The target is a bacterial antibiotic biosynthesis monooxygenase.

Target sequence: MYVVLAEFLVGAEHTVEFQARVVENAQKSKGHEPGCHQFDVAVAPGEPGRILLYELYDDRAAFDAHLKSPHFLAFDAVVKPWIVEKKVRTFQLVEPAGPQPET

Starting nanobody (VHH) sequence: QVQLVESGGGLVQAGGSLRLSCAASGFTFSIEDMAWYRQAPGKEREWVAAILTANGITRYADSVKGRFTISRDNAKNTVYLQMNSLKPEDTAVYYCNVLAMTDPYTSRAYWGQGTQVTVSA

Predicted structure:
């Protein structure tokens, strides 16, 4: 599975509304995108303007579909002027190995 | 240092056209997103149009759809806003906004100083 880790630094005047908007986008992504399996929104303790998104997709194509979705485009248009900094990293999910036999 | 220079503003009669330009320089990595915003006197700044670098998708506010066109020239790192059928309601300072990469994973927002557009009746 394809992991997207996105971190936002948001202008202080907009943190409450940004959090509301990104939670709405997360819920719509999980509800309307068959290729989106997880979309978590976290805030750094003591830093309400620092938000982490953990997103899980089938593959890169499923993430590309998310970026073209109506709910993402609406979210992005509203929140973009509030963003000070954005950081995005992508990963391949590695399944944990099963218990190893002792010999 | 990233710098943004807007140009192309001015005075025009209703029904006329203007083309705004925003040239970006001083970036270390590529520019991701480019957008135009405007602020009329006594009003909040509002989004006008955006163009995404990755897929070239353009988006417009409902108030300007069909009249304004955003485009970019990657060789010149310049975004344009072609404004047609201008109305007095389009009178505002127009601001360029770019999201420019500072390293392979990080982008930061930058704003231009603005260019005045005045549409007379």
């Amino acid at each position: 599975m394809y992991v997207v880790l996105a971190e936002f630094l948001v202008g202080a005047e907009h943190t409450v509304e940004f959090q509301a908007r990104v939670v709405e986008n997360a819920q719509k992504s999980k509800g309307h995108e068959p290729g989106c399996h997880q979309f978590d929104v976290a805030v750094a303790p003591g830093e309400p303007g620092r938000i982490l998104l953990y997103e899980l997709y089938d593959d890169r194509a499923a993430f590309d579909a998310h970026l073209k979705s109506p709910h993402f485009l609406a979210f992005d248009a509203v929140v973009k002027p509030w963003i000070v900094e954005k950081k995005v990293r992508t990963f391949q999910l590695v399944e944990p190995a099963g218990p190893q036999p002792e010999t | 240092q990233v710098q943004l220079v807007e140009s192309g503003g001015g005075l025009v009669q209703a029904g006329g056209s203007l083309r705004l330009s925003c040239a970006a320089s001083g970036f270390t990595f590529s520019i991701e997103d480019m957008a135009w915003y405007r602020q009329a006197p006594g009003k909040e700044r509002e989004w006008v149009a955006a163009i995404l670098t990755a897929n070239g998708i353009t988006r417009y506010a409902d108030s300007v759809k069909g009249r304004f066109t955003i485009s970019r020239d990657n060789a010149k790192n310049t975004v344009y806003l072609q404004m047609n059928s201008l109305k007095p309601e389009d009178t505002a300072v127009y601001y360029c906004n770019v999201l420019a990469m500072t390293d392979p994973y990080t982008s930061r927002a930058y704003w231009g100083q603005g260019t005045q557009v005045t549409v007379s009746a």

Every structure and binding effect described here is a computed prediction, not a measurement.

The first mutant makes two replacements in the binder's CDR1, Ser30Gly and Asp33Glu (numbered sequentially along the chain). Ser30 has no lasting contact with the target, while Asp33 forms a salt bridge with target Lys80. The predicted effect is positive, and this mutant becomes the working design. Gly30 makes no lasting contact either, but Glu33 keeps the bridge and also rests against Lys80, as binder Leu99 now does. Glutamate's extra methylene may help it reach the lysine, though this pair cannot show which replacement matters.

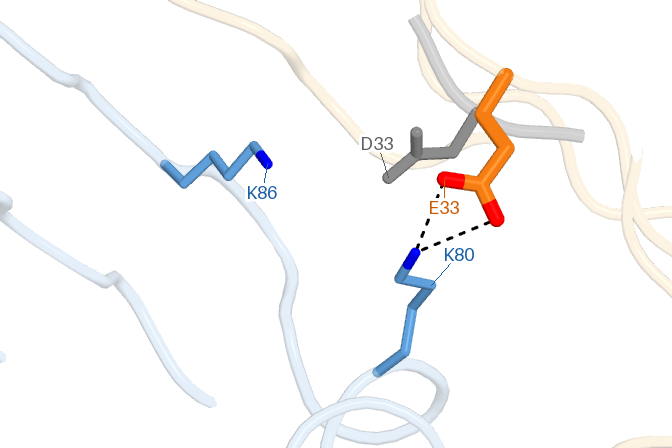
Asp33Glu beside target Lys80 and Lys86, with the old side chain in gray, the new one in orange and target residues in blue. Only one of the repeated predictions is pictured each time, with dashes for its possible hydrogen bonds; the description keeps to bonds found in a majority of the models.

Ala109Arg changes a CDR3 residue whose backbone hydrogen-bonds to the backbone of target Val84. The mutant scores below the working design. Arginine keeps that bond, leans on Val84 and hydrogen-bonds to the target backbone at Lys80 and Ile83. However, the binder shifts: its Glu32 takes over the Lys80 bridge from Glu33, and its Tyr37 and Trp47 leave target Pro81 and Ala77, respectively. Making room for arginine seems to cost more than the new contacts return.

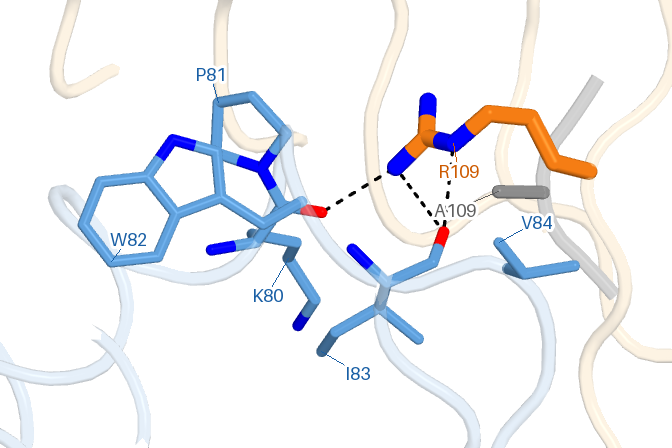
Ala109Arg with the target stretch from Lys80 to Val84.

Also in CDR3, Thr106Ile replaces a threonine that lies against target Glu85. Its predicted effect is negative, although isoleucine touches both Glu85 and target Lys87. The contacts offer no clear reason, but a larger, purely hydrophobic side chain may be a poorer match for two charged neighbors.

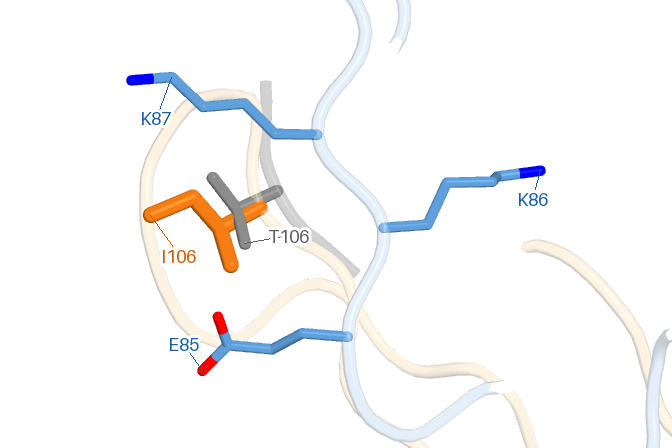
Thr106Ile next to target Glu85, Lys86 and Lys87.

The next mutant pairs Arg59Asn with Thr106Trp. Arg59, in CDR2, touches target Leu73, forms a salt bridge with Asp76 and sits near the like charge of Lys80, while Thr106 meets target Glu85. The pair scores far below the working design, and the binder cannot be placed reliably on the target. The loss of arginine's charge or the bulk of tryptophan could be responsible.

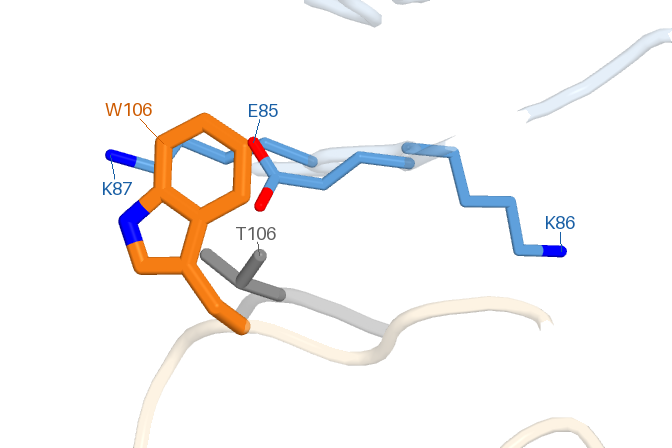
Thr106Trp laid onto the working design's pose, near target Glu85, Lys86 and Lys87.

Thr53Val and Thr106Ser alter a CDR2 residue with no persistent target contact and the threonine beside target Glu85. Here the predicted effect is negative. Val53 stays uninvolved, Ser106 only grazes target Lys86 and Lys87, and binder Leu99 and Arg59 both end up away from target Lys80. Threonine's methyl group may help seat the loop, though a contribution from position 53 cannot be excluded.

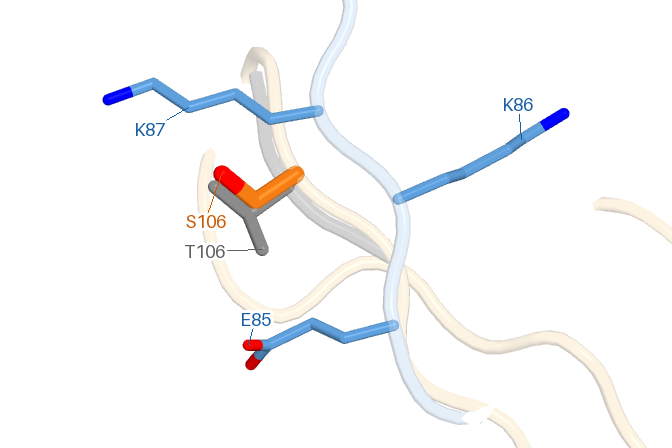
Thr106Ser alongside target Glu85, Lys86 and Lys87.

Ser107Glu puts an acid at a CDR3 position that shares a backbone hydrogen bond with target Lys86. This mutant scores far above the working design and takes its place, so Glu107 is carried forward with Gly30 and Glu33. The backbone bond remains and no new contact appears. In fact, binder Glu32 and Arg59 lose their salt bridges to target Lys86 and Asp76, and binder Trp47 leaves target Ala77. The contacts do not explain the gain. One possibility is that glutamate's length puts its charge where it is attracted to the target's basic Lys86, Lys87 and Arg89 without a fixed bridge.

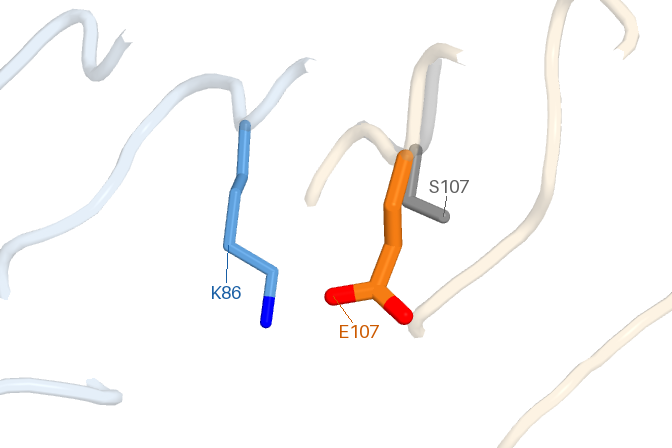
Ser107Glu with target Lys86.

Tyr105Gln and Glu107Asp are tried together. Tyr105, in CDR3, pairs its backbone with target Val88 and lies against Arg89, while Glu107 has the backbone bond to target Lys86. The predicted effect is strongly negative, and no dependable binding arrangement emerges. Removing the aromatic ring, shortening the acid, or both may unsettle the loop along the target strand.

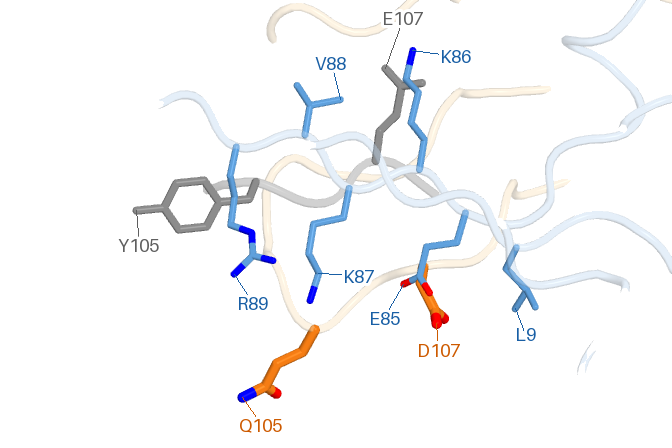
Tyr105Gln and Glu107Asp overlaid on the working design's pose, with target Leu9 and Glu85 through Arg89.

Ala109Arg returns, now with Glu107 present, at the alanine that bonds to the backbone of target Val84. It scores far below the working design. Arginine preserves that bond and adds one to the backbone of target Lys80, so the contacts alone do not account for the drop. A long side chain may simply be hard to accommodate where the two backbones run so close.

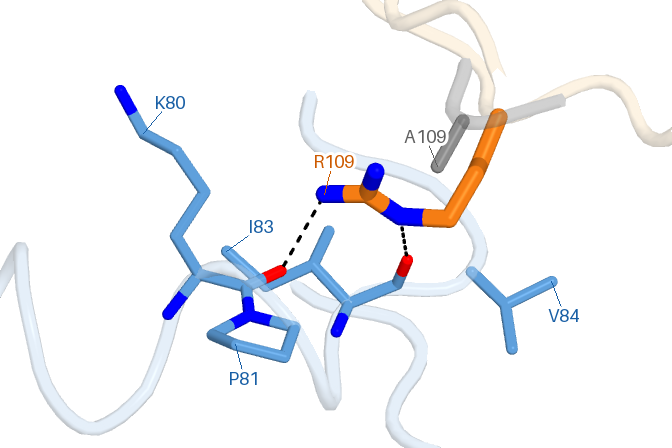
Ala109Arg among target Lys80, Pro81, Ile83 and Val84.

Combining Glu33Asp with Ala109Arg changes both the acid that bridges to target Lys80 and the backbone partner of target Val84. The result is a large negative predicted effect. Asp33 hardly reaches Lys80, while Arg109 holds Val84 and bonds to the target backbone at Lys80 and Ile83. Binder Thr106 picks up target Lys87, but binder Tyr37 loses target Pro81. Both the missing salt bridge and crowding at 109 plausibly contribute.

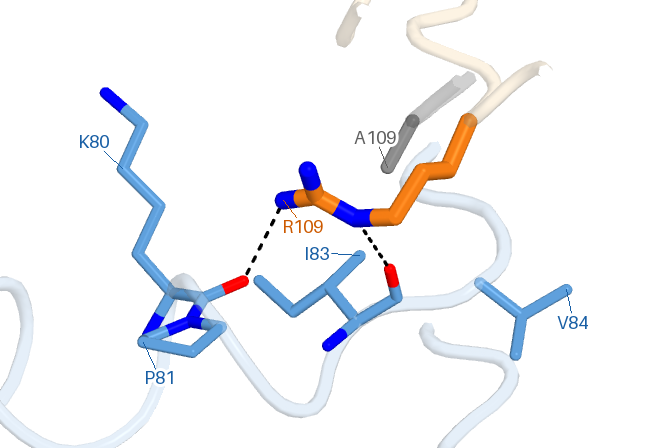
The Ala109Arg replacement in this pair, with target Lys80, Pro81, Ile83 and Val84.

Leu99Trp and Ala109Lys enlarge two CDR3 residues, the leucine resting on target Lys80 and the alanine paired with target Val84. Together they score far below the working design. Trp99 lies against target Ile83 and Val84 instead of Lys80, and Lys109 adds hydrogen bonds to the target backbone at Pro81 and Ile83. Binder Tyr105 and Thr106 gain contact with target Lys87, but binder Tyr37 again leaves Pro81. The extra bulk may be prying the framework away from the target helix.

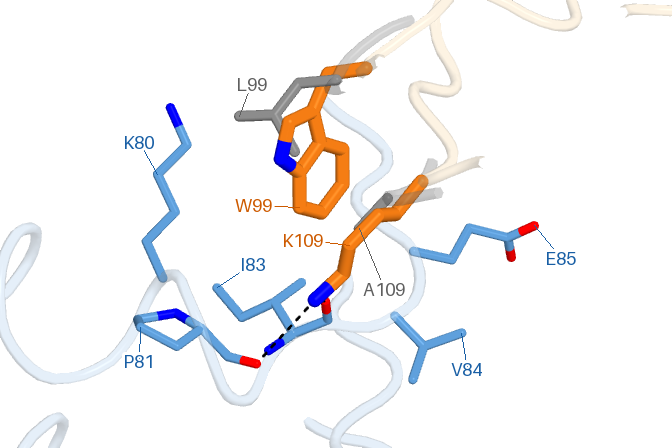
Leu99Trp and Ala109Lys near target Lys80, Pro81, Ile83, Val84 and Glu85.

On its own, Glu33Asp restores the starting residue at the salt bridge to target Lys80. The predicted effect is strongly negative, and the binder's position becomes uncertain. Because the charge is unchanged and Gly30 is still present, this points to side-chain length. Aspartate makes the bridge in the starting design, but the working design appears to need glutamate's longer reach.

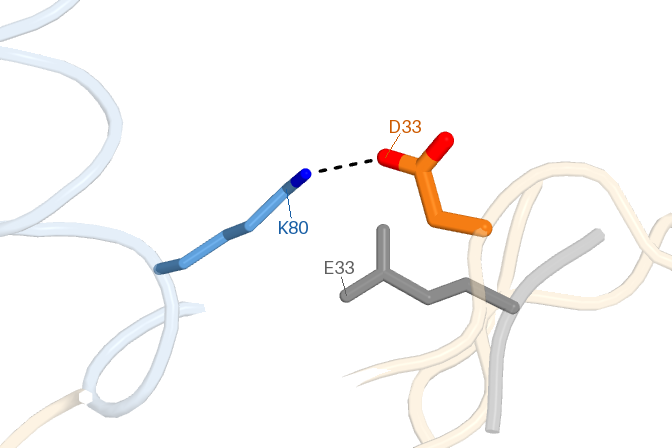
Glu33Asp beside target Lys80.

Thr106Ser and Arg108Leu change two CDR3 partners of target Glu85, which the threonine touches and the arginine holds in a salt bridge. The mutant scores far below the working design, with no trustworthy model of the complex. Leucine cannot pair with an acid and serine offers less surface, so either could loosen the modelled hold on Glu85.

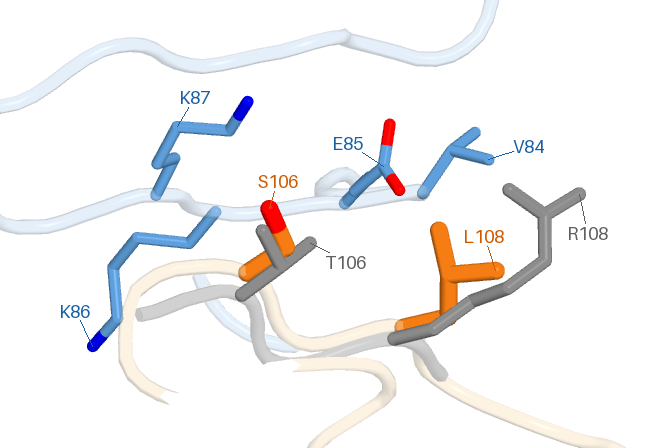
Thr106Ser and Arg108Leu superimposed on the working design's pose, with target Val84 through Lys87.

Thr102Tyr places an aromatic ring at a CDR3 position that only brushes target Glu85. Its predicted effect is large and negative, and the binder finds no convincing placement. So light a contact says little about why. The compact, branched threonine may support the loop's shape, or there may be no room for a ring.

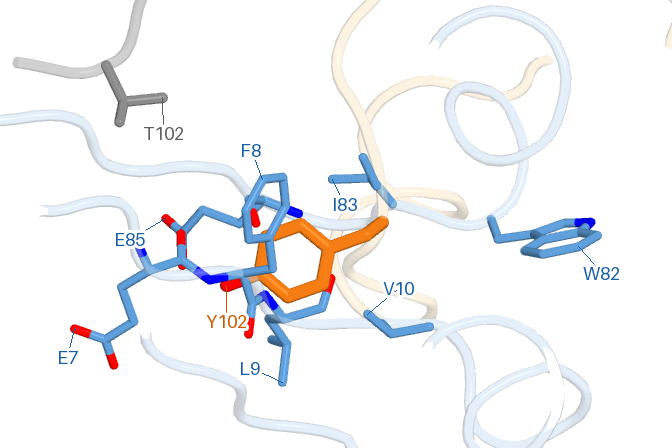
Thr102Tyr laid onto the working design's pose, with target Glu7 through Val10, Trp82, Ile83 and Glu85.

With Tyr105Met, a flexible chain replaces the ring of the residue that lies against target Arg89 and bonds to the backbone of Val88. This scores far below the working design. Methionine keeps both contacts and adds one with target Lys87, so no lost contact explains the result. A flat, rigid ring may suit the arginine better, since aromatic faces interact well with positive charges.

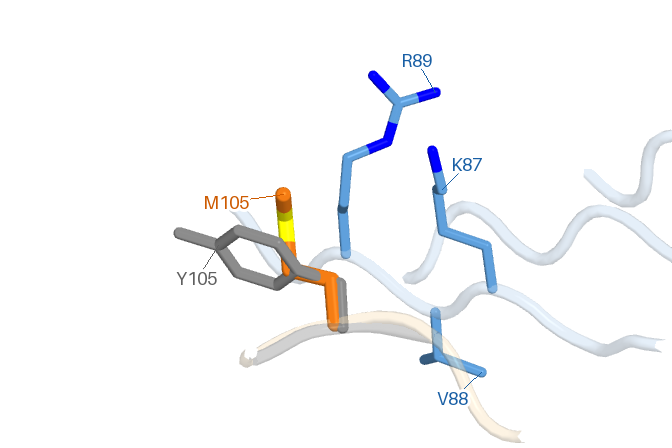
Tyr105Met against target Lys87, Val88 and Arg89.

Thr102His tries a smaller ring than tyrosine in place of the threonine that skims target Glu85. The predicted effect is strongly negative, leaving no reliable structure to inspect. Histidine and tyrosine are both bulkier than threonine and lack its branch next to the backbone, which suggests that size or shape matters here.

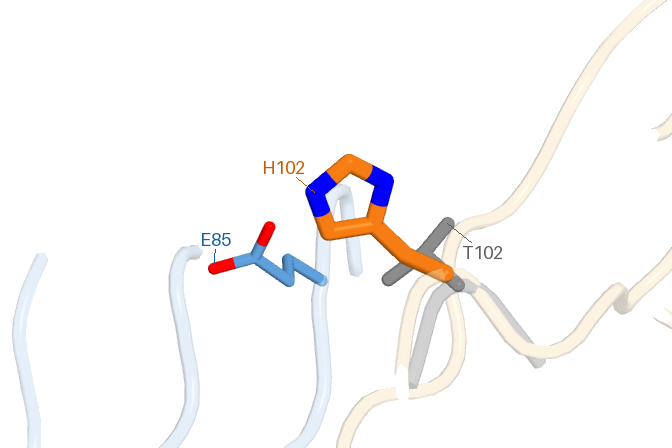
Thr102His near target Glu85.

Tyr105Arg brings a positive charge to the position that contacts target Val88 and Arg89. The mutant scores far below the working design, and its binding geometry is unresolved. Repulsion from target Lys87 and Arg89 is plausible, but neutral methionine also fares badly, so loss of the tyrosine ring is the simpler shared explanation.

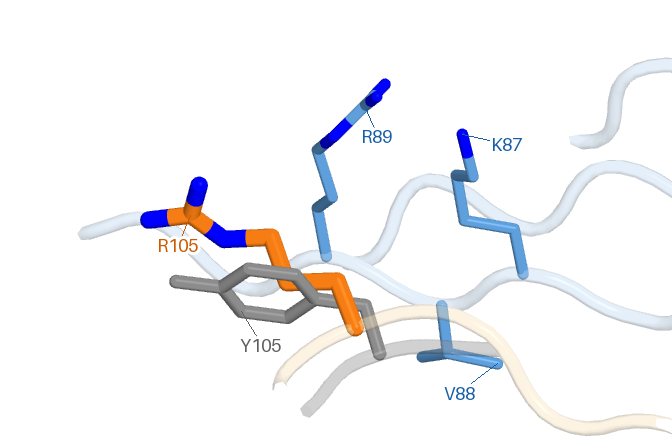
Tyr105Arg with target Lys87, Val88 and Arg89.

Tyr105Ser and Ala109Val alter both ends of the paired CDR3 segment, where Tyr105 meets target Val88 and Arg89 and Ala109 meets target Val84. Their joint predicted effect is strongly negative, and no clear docking position is found. Serine removes the ring and valine adds bulk at 109. Both fit the earlier patterns, but their shares cannot be separated.

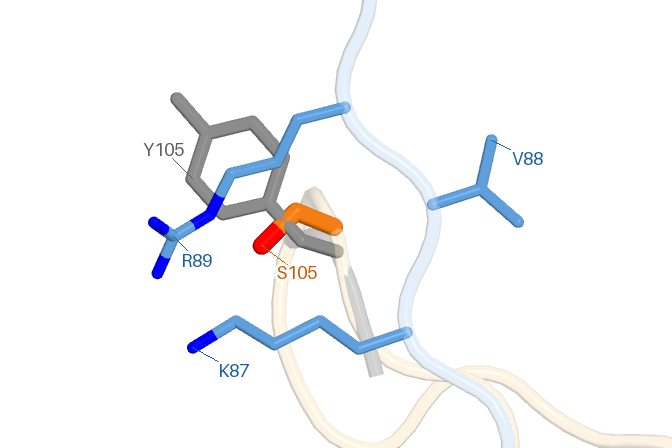
Tyr105Ser beside target Lys87, Val88 and Arg89.

Thr102Arg comes with Glu107Asp, changing the threonine at the edge of target Glu85 and the backbone partner of target Lys86. This combination scores far below the working design and yields no credible pose. Another large residue at 102 could be enough to explain that. Aspartate at 107 again has a companion replacement, so its own effect is unknown.

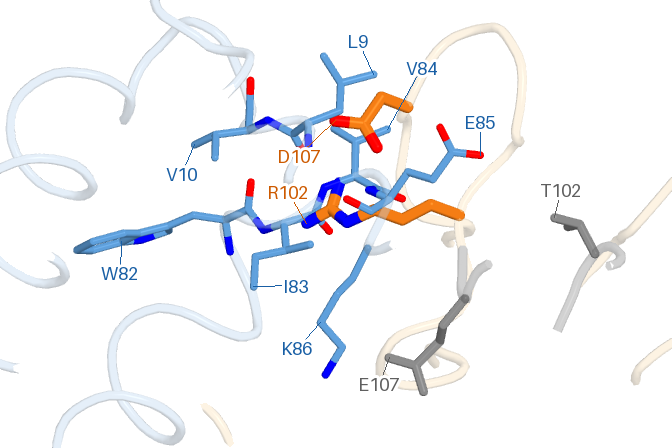
Thr102Arg and Glu107Asp overlaid on the working design's pose, with target Leu9, Val10 and Trp82 through Lys86.

Leu99Phe and Arg108Lys keep the general chemistry of the leucine on target Lys80 and the arginine bridging to target Glu85. The predicted effect is large and negative. The binder shifts, with Phe99 touching target Lys80 and Ile83 and Lys108 making only glancing contact with target Val84 and Glu85. The salt bridge may require arginine's reach and forked tip, or the larger residue at 99 may move the loop out of range.

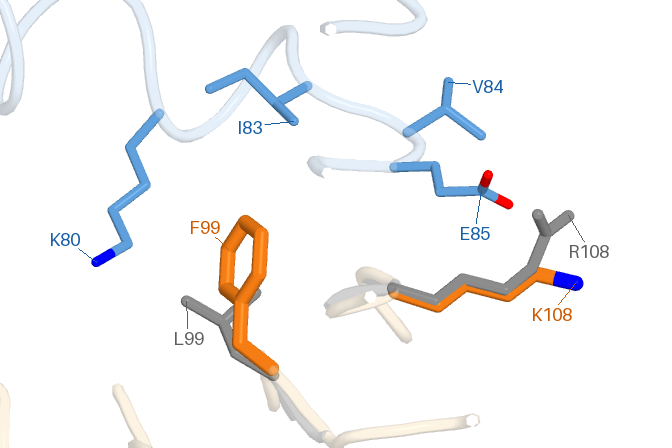
Leu99Phe and Arg108Lys with target Lys80, Ile83, Val84 and Glu85.

The best design overall carries Ser30Gly, Asp33Glu and Ser107Glu. It scores far above the starting nanobody, and its interface is predicted with moderate confidence.

Final sequence: QVQLVESGGGLVQAGGSLRLSCAASGFTFGIEEMAWYRQAPGKEREWVAAILTANGITRYADSVKGRFTISRDNAKNTVYLQMNSLKPEDTAVYYCNVLAMTDPYTERAYWGQGTQVTVSA

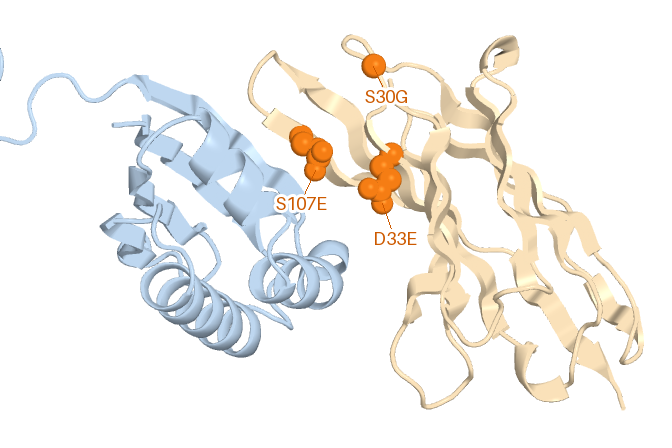
The whole final complex, with the target in pale blue, the binder in pale orange and the side chains that differ from the start as orange spheres.

Against this target, the predictions favor a CDR3 that runs alongside the strand from Val84 to Arg89. Binder residues 105, 107 and 109 form backbone hydrogen bonds with target Val88, Lys86 and Val84, while binder Thr106 and Arg108 engage target Glu85. On the neighboring target helix, Lys80 is held by binder Glu33 and Leu99, and Pro81 by the binder's framework aromatics Tyr37 and Trp111.

The clearest preferences in the binder come from single replacements: glutamate over aspartate at 33, glutamate over serine at 107, aromatic tyrosine at 105, compact threonine at 102 and 106, and small alanine at 109. A medium-sized hydrophobic leucine at 99 and a salt-bridging arginine at 108 also look worth keeping, though that evidence comes only from paired replacements.

The predictions disfavor extra bulk at 102, 106 or 109, and probably at 99, along with shortening the acid at 33 or removing the ring at 105. Nor do they reward added contacts as such: several mutants make new ones and score lower, while the largest predicted gain comes with none.